Designing a Minibinder Against a Bacterial DUF488 Protein

The target is a bacterial DUF488 domain-containing protein, and the sequence used may be just one domain of it. Its site spans helices and loops, mixing aromatic and aliphatic side chains with charged ones, mostly basic.

Target sequence: MPVKTFQIGSPRGSREGLRIGAVRFLPRGVRKQDYARRDLFDVWFPVLAPSRKLLRALKNKDFTAAVRKSFFARYKKEMLASTDAKQAIELLARLGKRTDISVGCYCADEHMCHRSVLHALIRRAARKRM

Starting binder: PSEIEEAMERFRGRVEEVLEGDEEDVEFFIRQLRRNRDEIERETREELRRNPGLSYPEVAEKVMLKLFGFLLFILKALRQEEA

The 83-residue binder meets the site with its second and third helices. Every structure and outcome here is a computer prediction, not a laboratory measurement. Each trial makes substitutions in the reference, the best design so far, and is compared with it.

Trial 1. The binder receives p.Asn36Arg, p.Leu71Tyr and p.Ala77Leu. Asn36 hydrogen-bonds to the backbone of target Phe63, Leu71 packs against that same residue, and Ala77 touches target Phe25. The modelled interface deteriorates sharply, and the start remains the reference. No reliable binding arrangement emerges, so new contacts cannot be read. All three side chains grow, which suggests crowding, but none can be blamed individually.

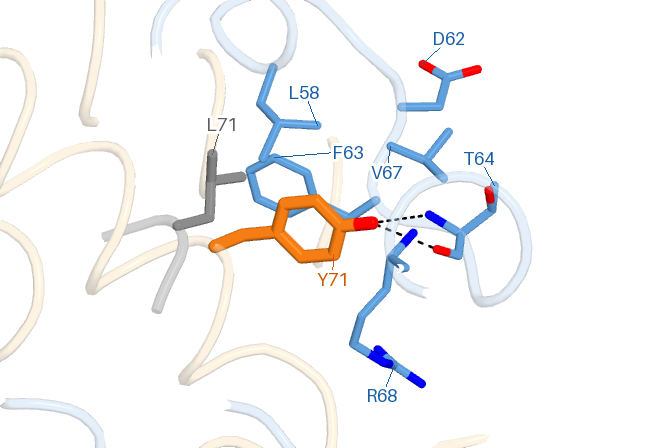
The p.Leu71Tyr substitution near target Asp62, Phe63 and Arg68, with the old side chain gray, the new one orange and target residues blue. Each close-up shows one of several predicted models, with close polar atoms joined by dashes; some don't hold up in repeat predictions, and the text doesn't count them.

Trial 2. In helix 2, p.Phe28Ile replaces a ring lying against target Lys59. The variant ranks lower and is dropped. Isoleucine only grazes Lys59, probably covering its aliphatic stem less well than a broad ring does. Binder Asn36 also loses its backbone hydrogen bond, while binder Glu20 pairs with target Arg28 and binder Arg79 comes near that like charge.

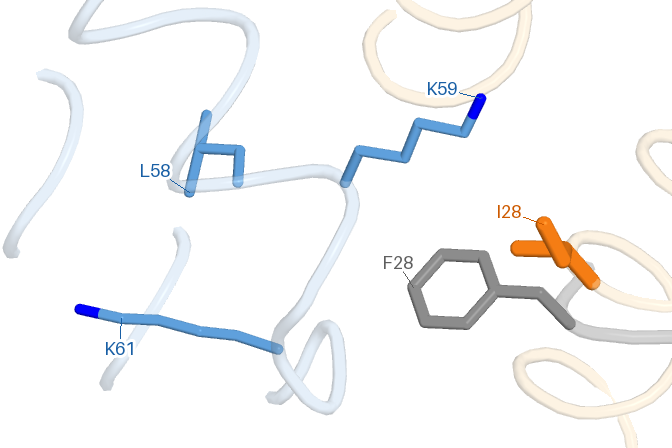
Binder p.Phe28Ile beside target Leu58, Lys59 and Lys61.

Trial 3. Near the end of helix 3, Gln80 rests against target Arg28 and undergoes p.Gln80Leu. This is predicted to destabilize the complex, so glutamine stays. Leucine still touches Arg28, and binder Glu20 gains a salt bridge to that arginine. The contacts offer no clear explanation for the decline.

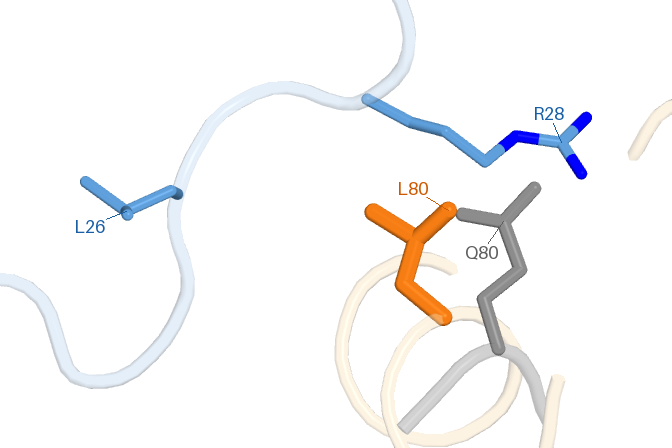
Binder p.Gln80Leu with target Leu26 and Arg28.

Trial 4. The same glutamine beside target Arg28 undergoes p.Gln80Met. The design ranks below the reference and is set aside. Methionine keeps the contact, and the Glu20 bridge appears again. Since both branched and flexible nonpolar side chains do worse, a polar amide may simply be the better neighbor for this arginine.

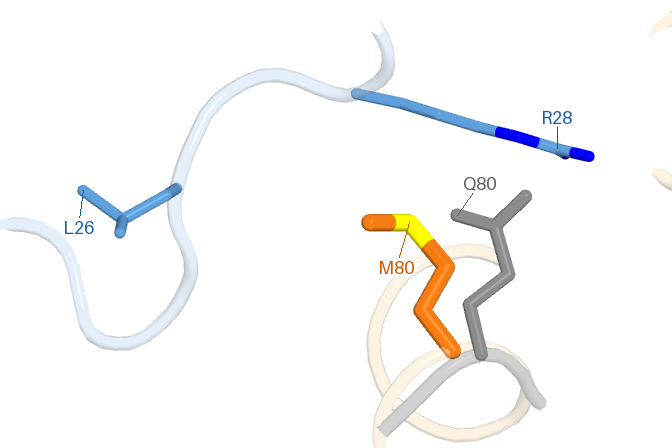
Binder p.Gln80Met with target Leu26 and Arg28.

Trial 5. With p.Arg35Val, helix 2 gives up an arginine that both packs against target Asp62 and forms a salt bridge with it. The modelled interface improves greatly, and this design becomes the reference. Valine keeps only the packing. A compact side chain may fit this spot more easily than a long, flexible one, and a surface salt bridge does not always repay the cost of ordering and desolvating its partners.

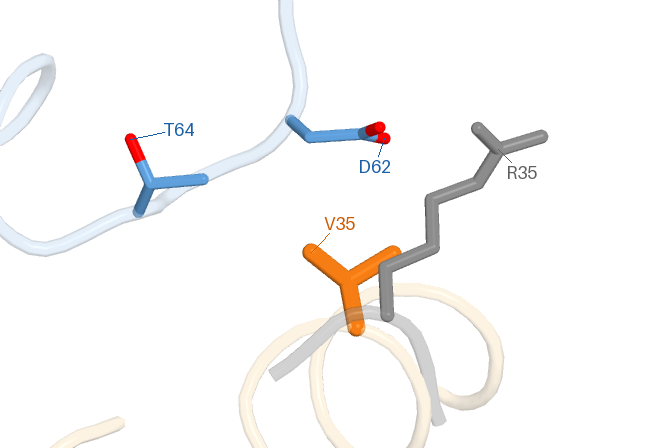
Binder p.Arg35Val next to target Asp62 and Thr64.

Trial 6. The valine against target Asp62 is exchanged through p.Val35Glu. The change is predicted to be strongly deleterious, and valine is kept. Glutamate puts a negative charge beside Asp62, and a salt bridge that binder Arg31 makes to Asp62 in the reference disappears. Repulsion is the likely cause, and a new contact between binder Leu78 and target Lys59 does not make up for it.

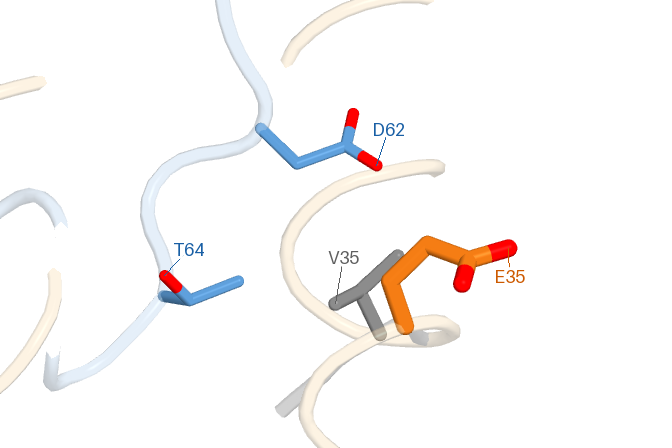
Binder p.Val35Glu next to target Asp62 and Thr64.

Trial 7. Helix 3 takes p.Leu67Ile, p.Phe73Leu and p.Ile74Val. On the target, Leu67 touches Met112, Phe73 touches Phe25 and Tyr106, and Ile74 touches Phe25, Leu55 and Leu58. The combination is predicted to stabilize the complex, and all three are carried forward. Ile67 now reaches Arg68 as well as Met112, Leu73 lies against Tyr106 and Cys107, and Val74 retains both leucines. Positions 73 and 74 both withdraw from Phe25, so less bulk may let the helix settle better, although this trial cannot apportion the credit.

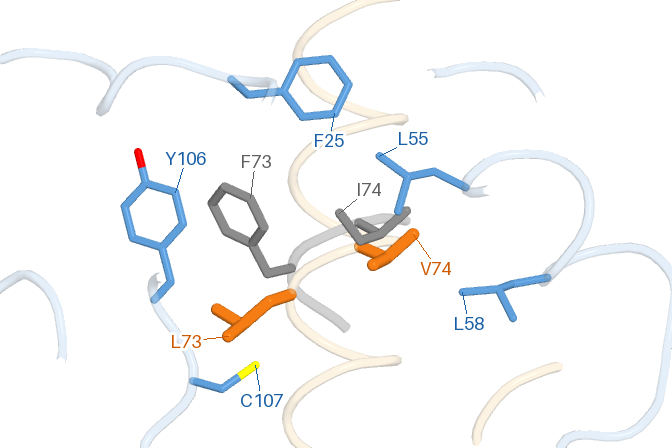
Binder p.Ile74Val and p.Phe73Leu among target Phe25, Leu55, Leu58, Tyr106 and Cys107.

Trial 8. Binder Ala77, which packs against target Phe25, undergoes p.Ala77Thr. The modelled interface deteriorates, and the reference stands. Threonine still meets Phe25, but binder Leu73 loses target Cys107 and binder Glu81 no longer packs against target Arg52. The larger, branched side chain may hold the helix away from the surface.

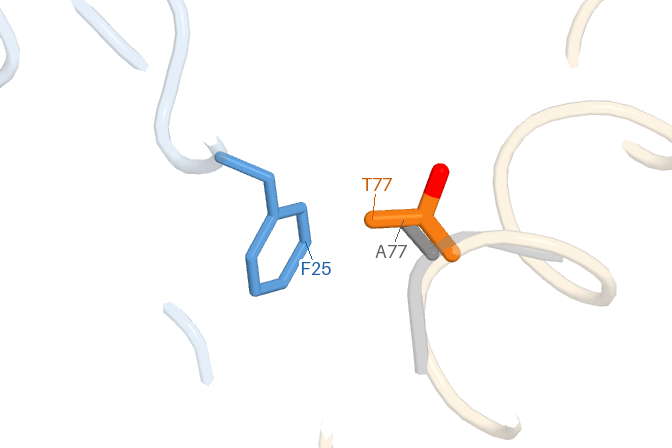
Binder p.Ala77Thr facing target Phe25.

Trial 9. The substitutions are p.Glu39Asp, p.Lys66Arg and p.Leu78Lys. Glu39 forms a salt bridge with target Arg68, Lys66 rests on target Asp109, and Leu78 packs against target Phe25 and Arg56. The design ranks far lower and is discarded. Asp39 finds no lasting partner, Arg66 stays on Asp109, and Lys78 lies against the like-charged target Lys59. Binder Glu81 also loses its packing on Arg52. The broken bridge and the repulsion are both plausible causes, but they are not separated here.

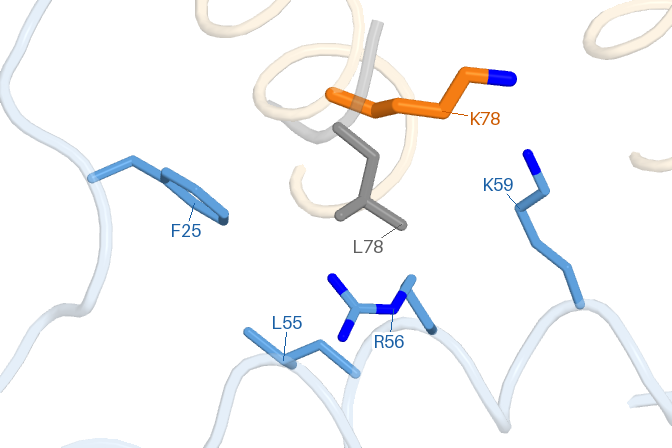
Binder p.Leu78Lys among target Phe25, Leu55, Arg56 and Lys59.

Trial 10. Here p.Phe28Leu, p.Val35His and p.Ala77Leu alter the residues touching target Lys59, Asp62 and Phe25, respectively. Together they are predicted to destabilize the complex severely, and none is retained. Leu28 keeps Lys59, His35 adds a hydrogen bond to Asp62, and Leu77 reaches target Tyr106 as well as Phe25. However, binder Arg31 loses its bridge to Asp62, and binder Ile67 leaves target Met112. Extra bulk at 35 or 77 may displace the binder, though the smaller residue at 28 could also contribute.

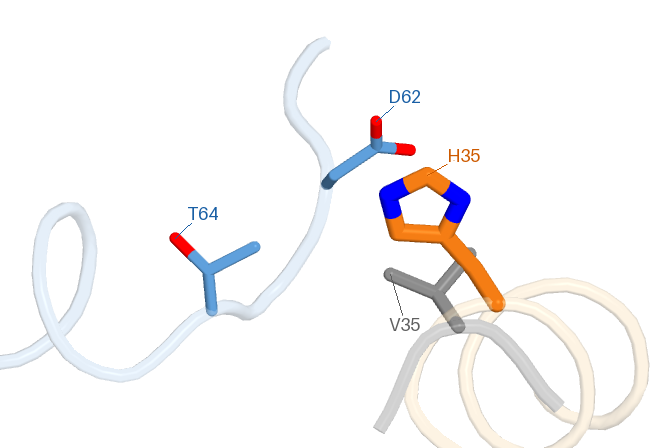
Binder p.Val35His next to target Asp62 and Thr64.

Trial 11. The single substitution p.Val35Tyr puts an aromatic ring where valine meets target Asp62. It ranks lower, leaving valine in place. Tyrosine touches both Asp62 and target Thr64, but the bridge from binder Arg31 is lost again. Valine outranks arginine, glutamate and tyrosine in direct comparisons, which suggests that this position suits a small, uncharged side chain.

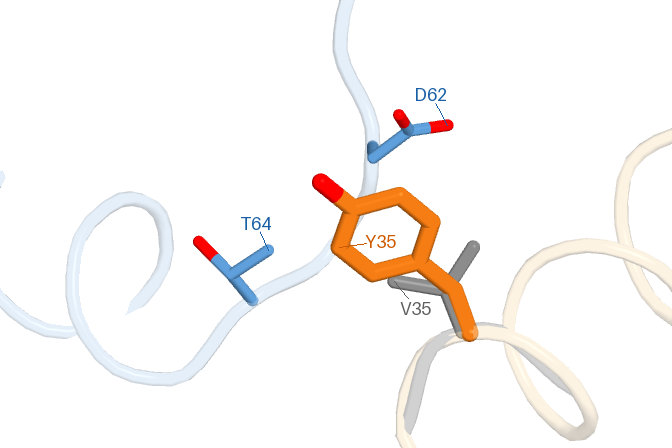
Binder p.Val35Tyr next to target Asp62 and Thr64.

Trial 12. The reversion p.Ile67Leu restores the starting residue where isoleucine contacts target Arg68 and Met112. It is predicted to be neutral, and the reference keeps isoleucine. Leucine only brushes those two residues and target Phe63. Since either isomer serves, the gain in trial 7 probably comes from position 73, position 74 or both.

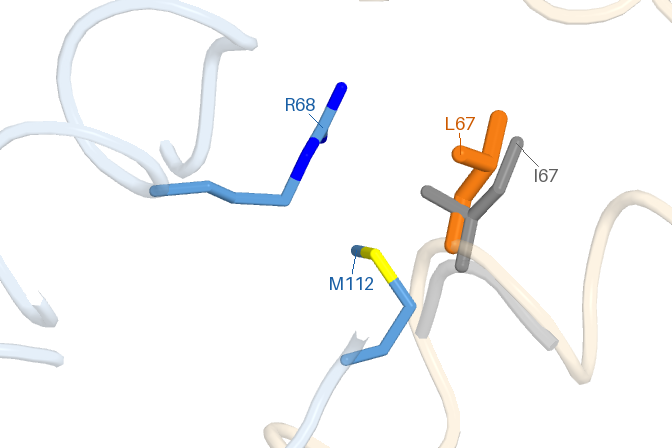
Binder p.Ile67Leu near target Arg68 and Met112.

Trial 13. Now p.Lys66Arg is made alone, at the lysine resting on target Asp109. The modelled interface is essentially unchanged, and lysine remains. Arginine makes the same contact and preserves the positive charge. This points to the substitutions at 39 and 78, singly or jointly, as the source of the decline in trial 9.

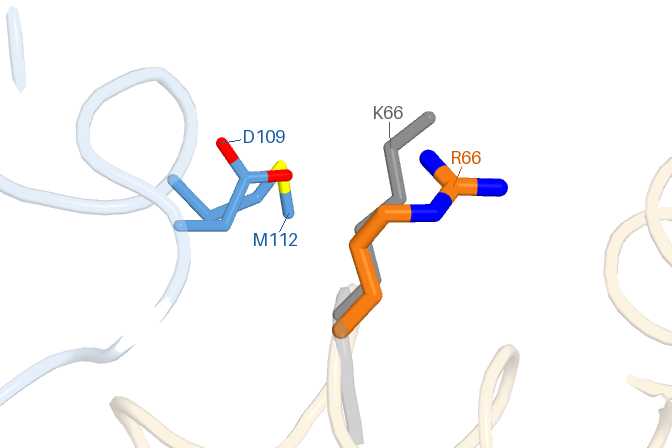
Binder p.Lys66Arg near target Asp109 and Met112.

Trial 14. The charge reversal p.Asp25Lys affects a binder residue that forms a salt bridge with target Lys59. The variant ranks about level with the reference and is not adopted. Lys25 sits near a like charge, but binder Glu82 takes over the bridge to Lys59, which may compensate. Packing of binder Leu78 on target Phe25 and of binder Glu81 on target Arg52 is lost with no evident net cost.

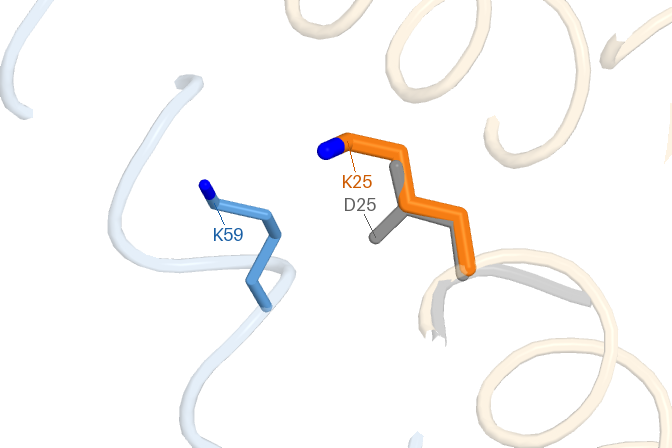
Binder p.Asp25Lys beside target Lys59.

Trial 15. With p.Ala77Gly, the binder sheds the methyl group that touches target Phe25. The substitution is predicted to be beneficial and enters the reference. Glycine hardly contacts the ring. Although glycine usually makes a helix less stable, the room it leaves may allow a closer approach here. That reading fits the poorer result with threonine and, less directly, both combinations containing Leu77.

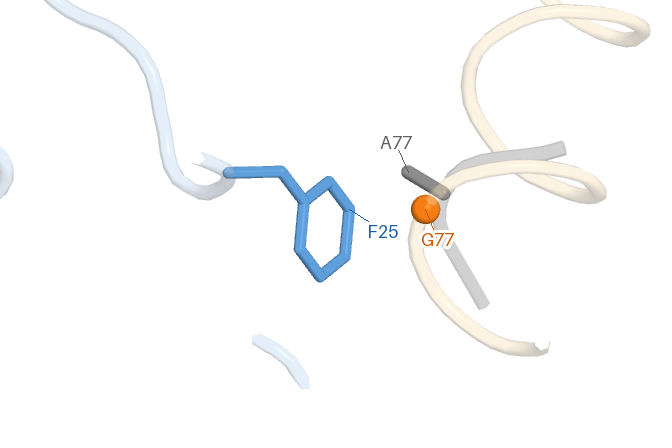
Binder p.Ala77Gly facing target Phe25.

Trial 16. The binder receives p.Asn36Asp, p.Glu39Asp and p.Glu81Ile. Asn36 hydrogen-bonds to the backbone of target Phe63, Glu39 pairs with target Arg68, and Glu81 packs against target Phe25 and Arg52, forming a salt bridge with the latter. The modelled interface deteriorates markedly, and the reference is retained. Asp36 trades the backbone bond for a bridge to Arg68, Asp39 has no stable contact, and Ile81 keeps the packing without the charge. Binder Val35 and Ile67 lose target Asp62 and Met112, while binder Leu78 gains target Lys59. Disrupted polar contacts probably matter, but no single substitution is isolated.

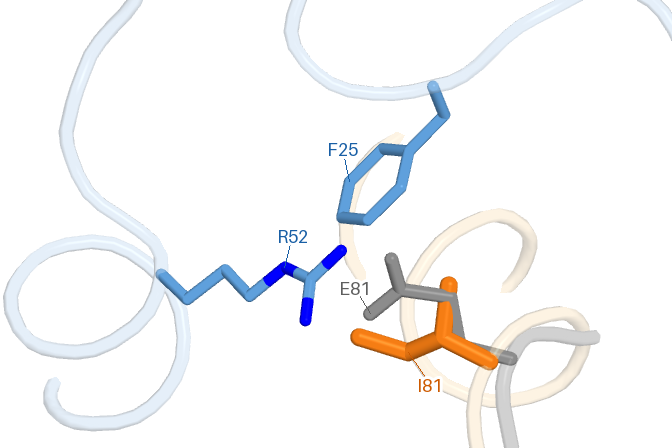
Binder p.Glu81Ile with target Phe25 and Arg52.

The best design is that of trial 15, carrying p.Arg35Val, p.Leu67Ile, p.Phe73Leu, p.Ile74Val and p.Ala77Gly. It ranks far higher than the start, and its interface is predicted with confidence.

Final binder: PSEIEEAMERFRGRVEEVLEGDEEDVEFFIRQLRVNRDEIERETREELRRNPGLSYPEVAEKVMLKIFGFLLLVLKGLRQEEA

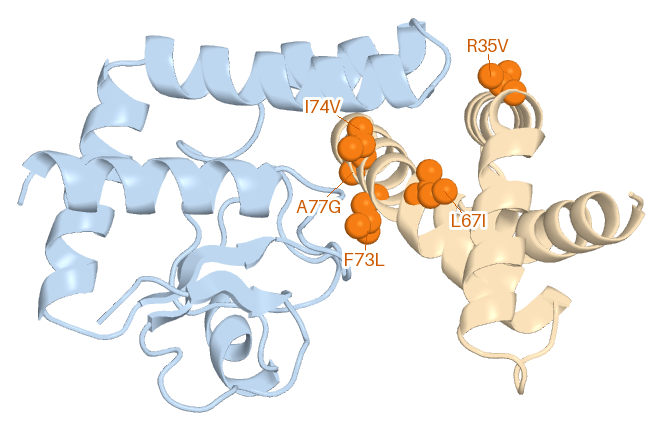
The whole final complex, with the target pale blue, the binder pale orange and side chains that differ from the start as orange spheres.

For this target, the predictions favor a hydrophobic helix face of restrained bulk. Binder Phe68 and Leu71 meet target Phe63, Phe70 meets Phe71, Cys107 and Cys113, and Leu75 meets Lys59, although none of these is tested alone. Leu73 and Val74 are favored together against target Tyr106, Leu55 and Leu58, and glycine does best at 77, facing Phe25. Position 67 accepts isoleucine or leucine near target Met112, and 66 accepts lysine or arginine at Asp109.

Around this core, the predictions favor an aromatic ring at binder position 28 against target Lys59, compact valine at 35 beside Asp62, and polar glutamine at 80 beside Arg28. Binder Arg31 pairs with Asp62, and Gln32 hydrogen-bonds to Asp62 and the Phe63 backbone. On evidence from combined substitutions only, it seems prudent to keep Asn36 for that backbone, Leu78 for Phe25 and Arg56, and Glu39 and Glu81 for Arg68 and Arg52. The charge at binder position 25 appears to matter little. The predictions disfavor large or charged residues at 35, added bulk at 77, isoleucine at 28, nonpolar replacements at 80 and, more tentatively, a positive charge at 78.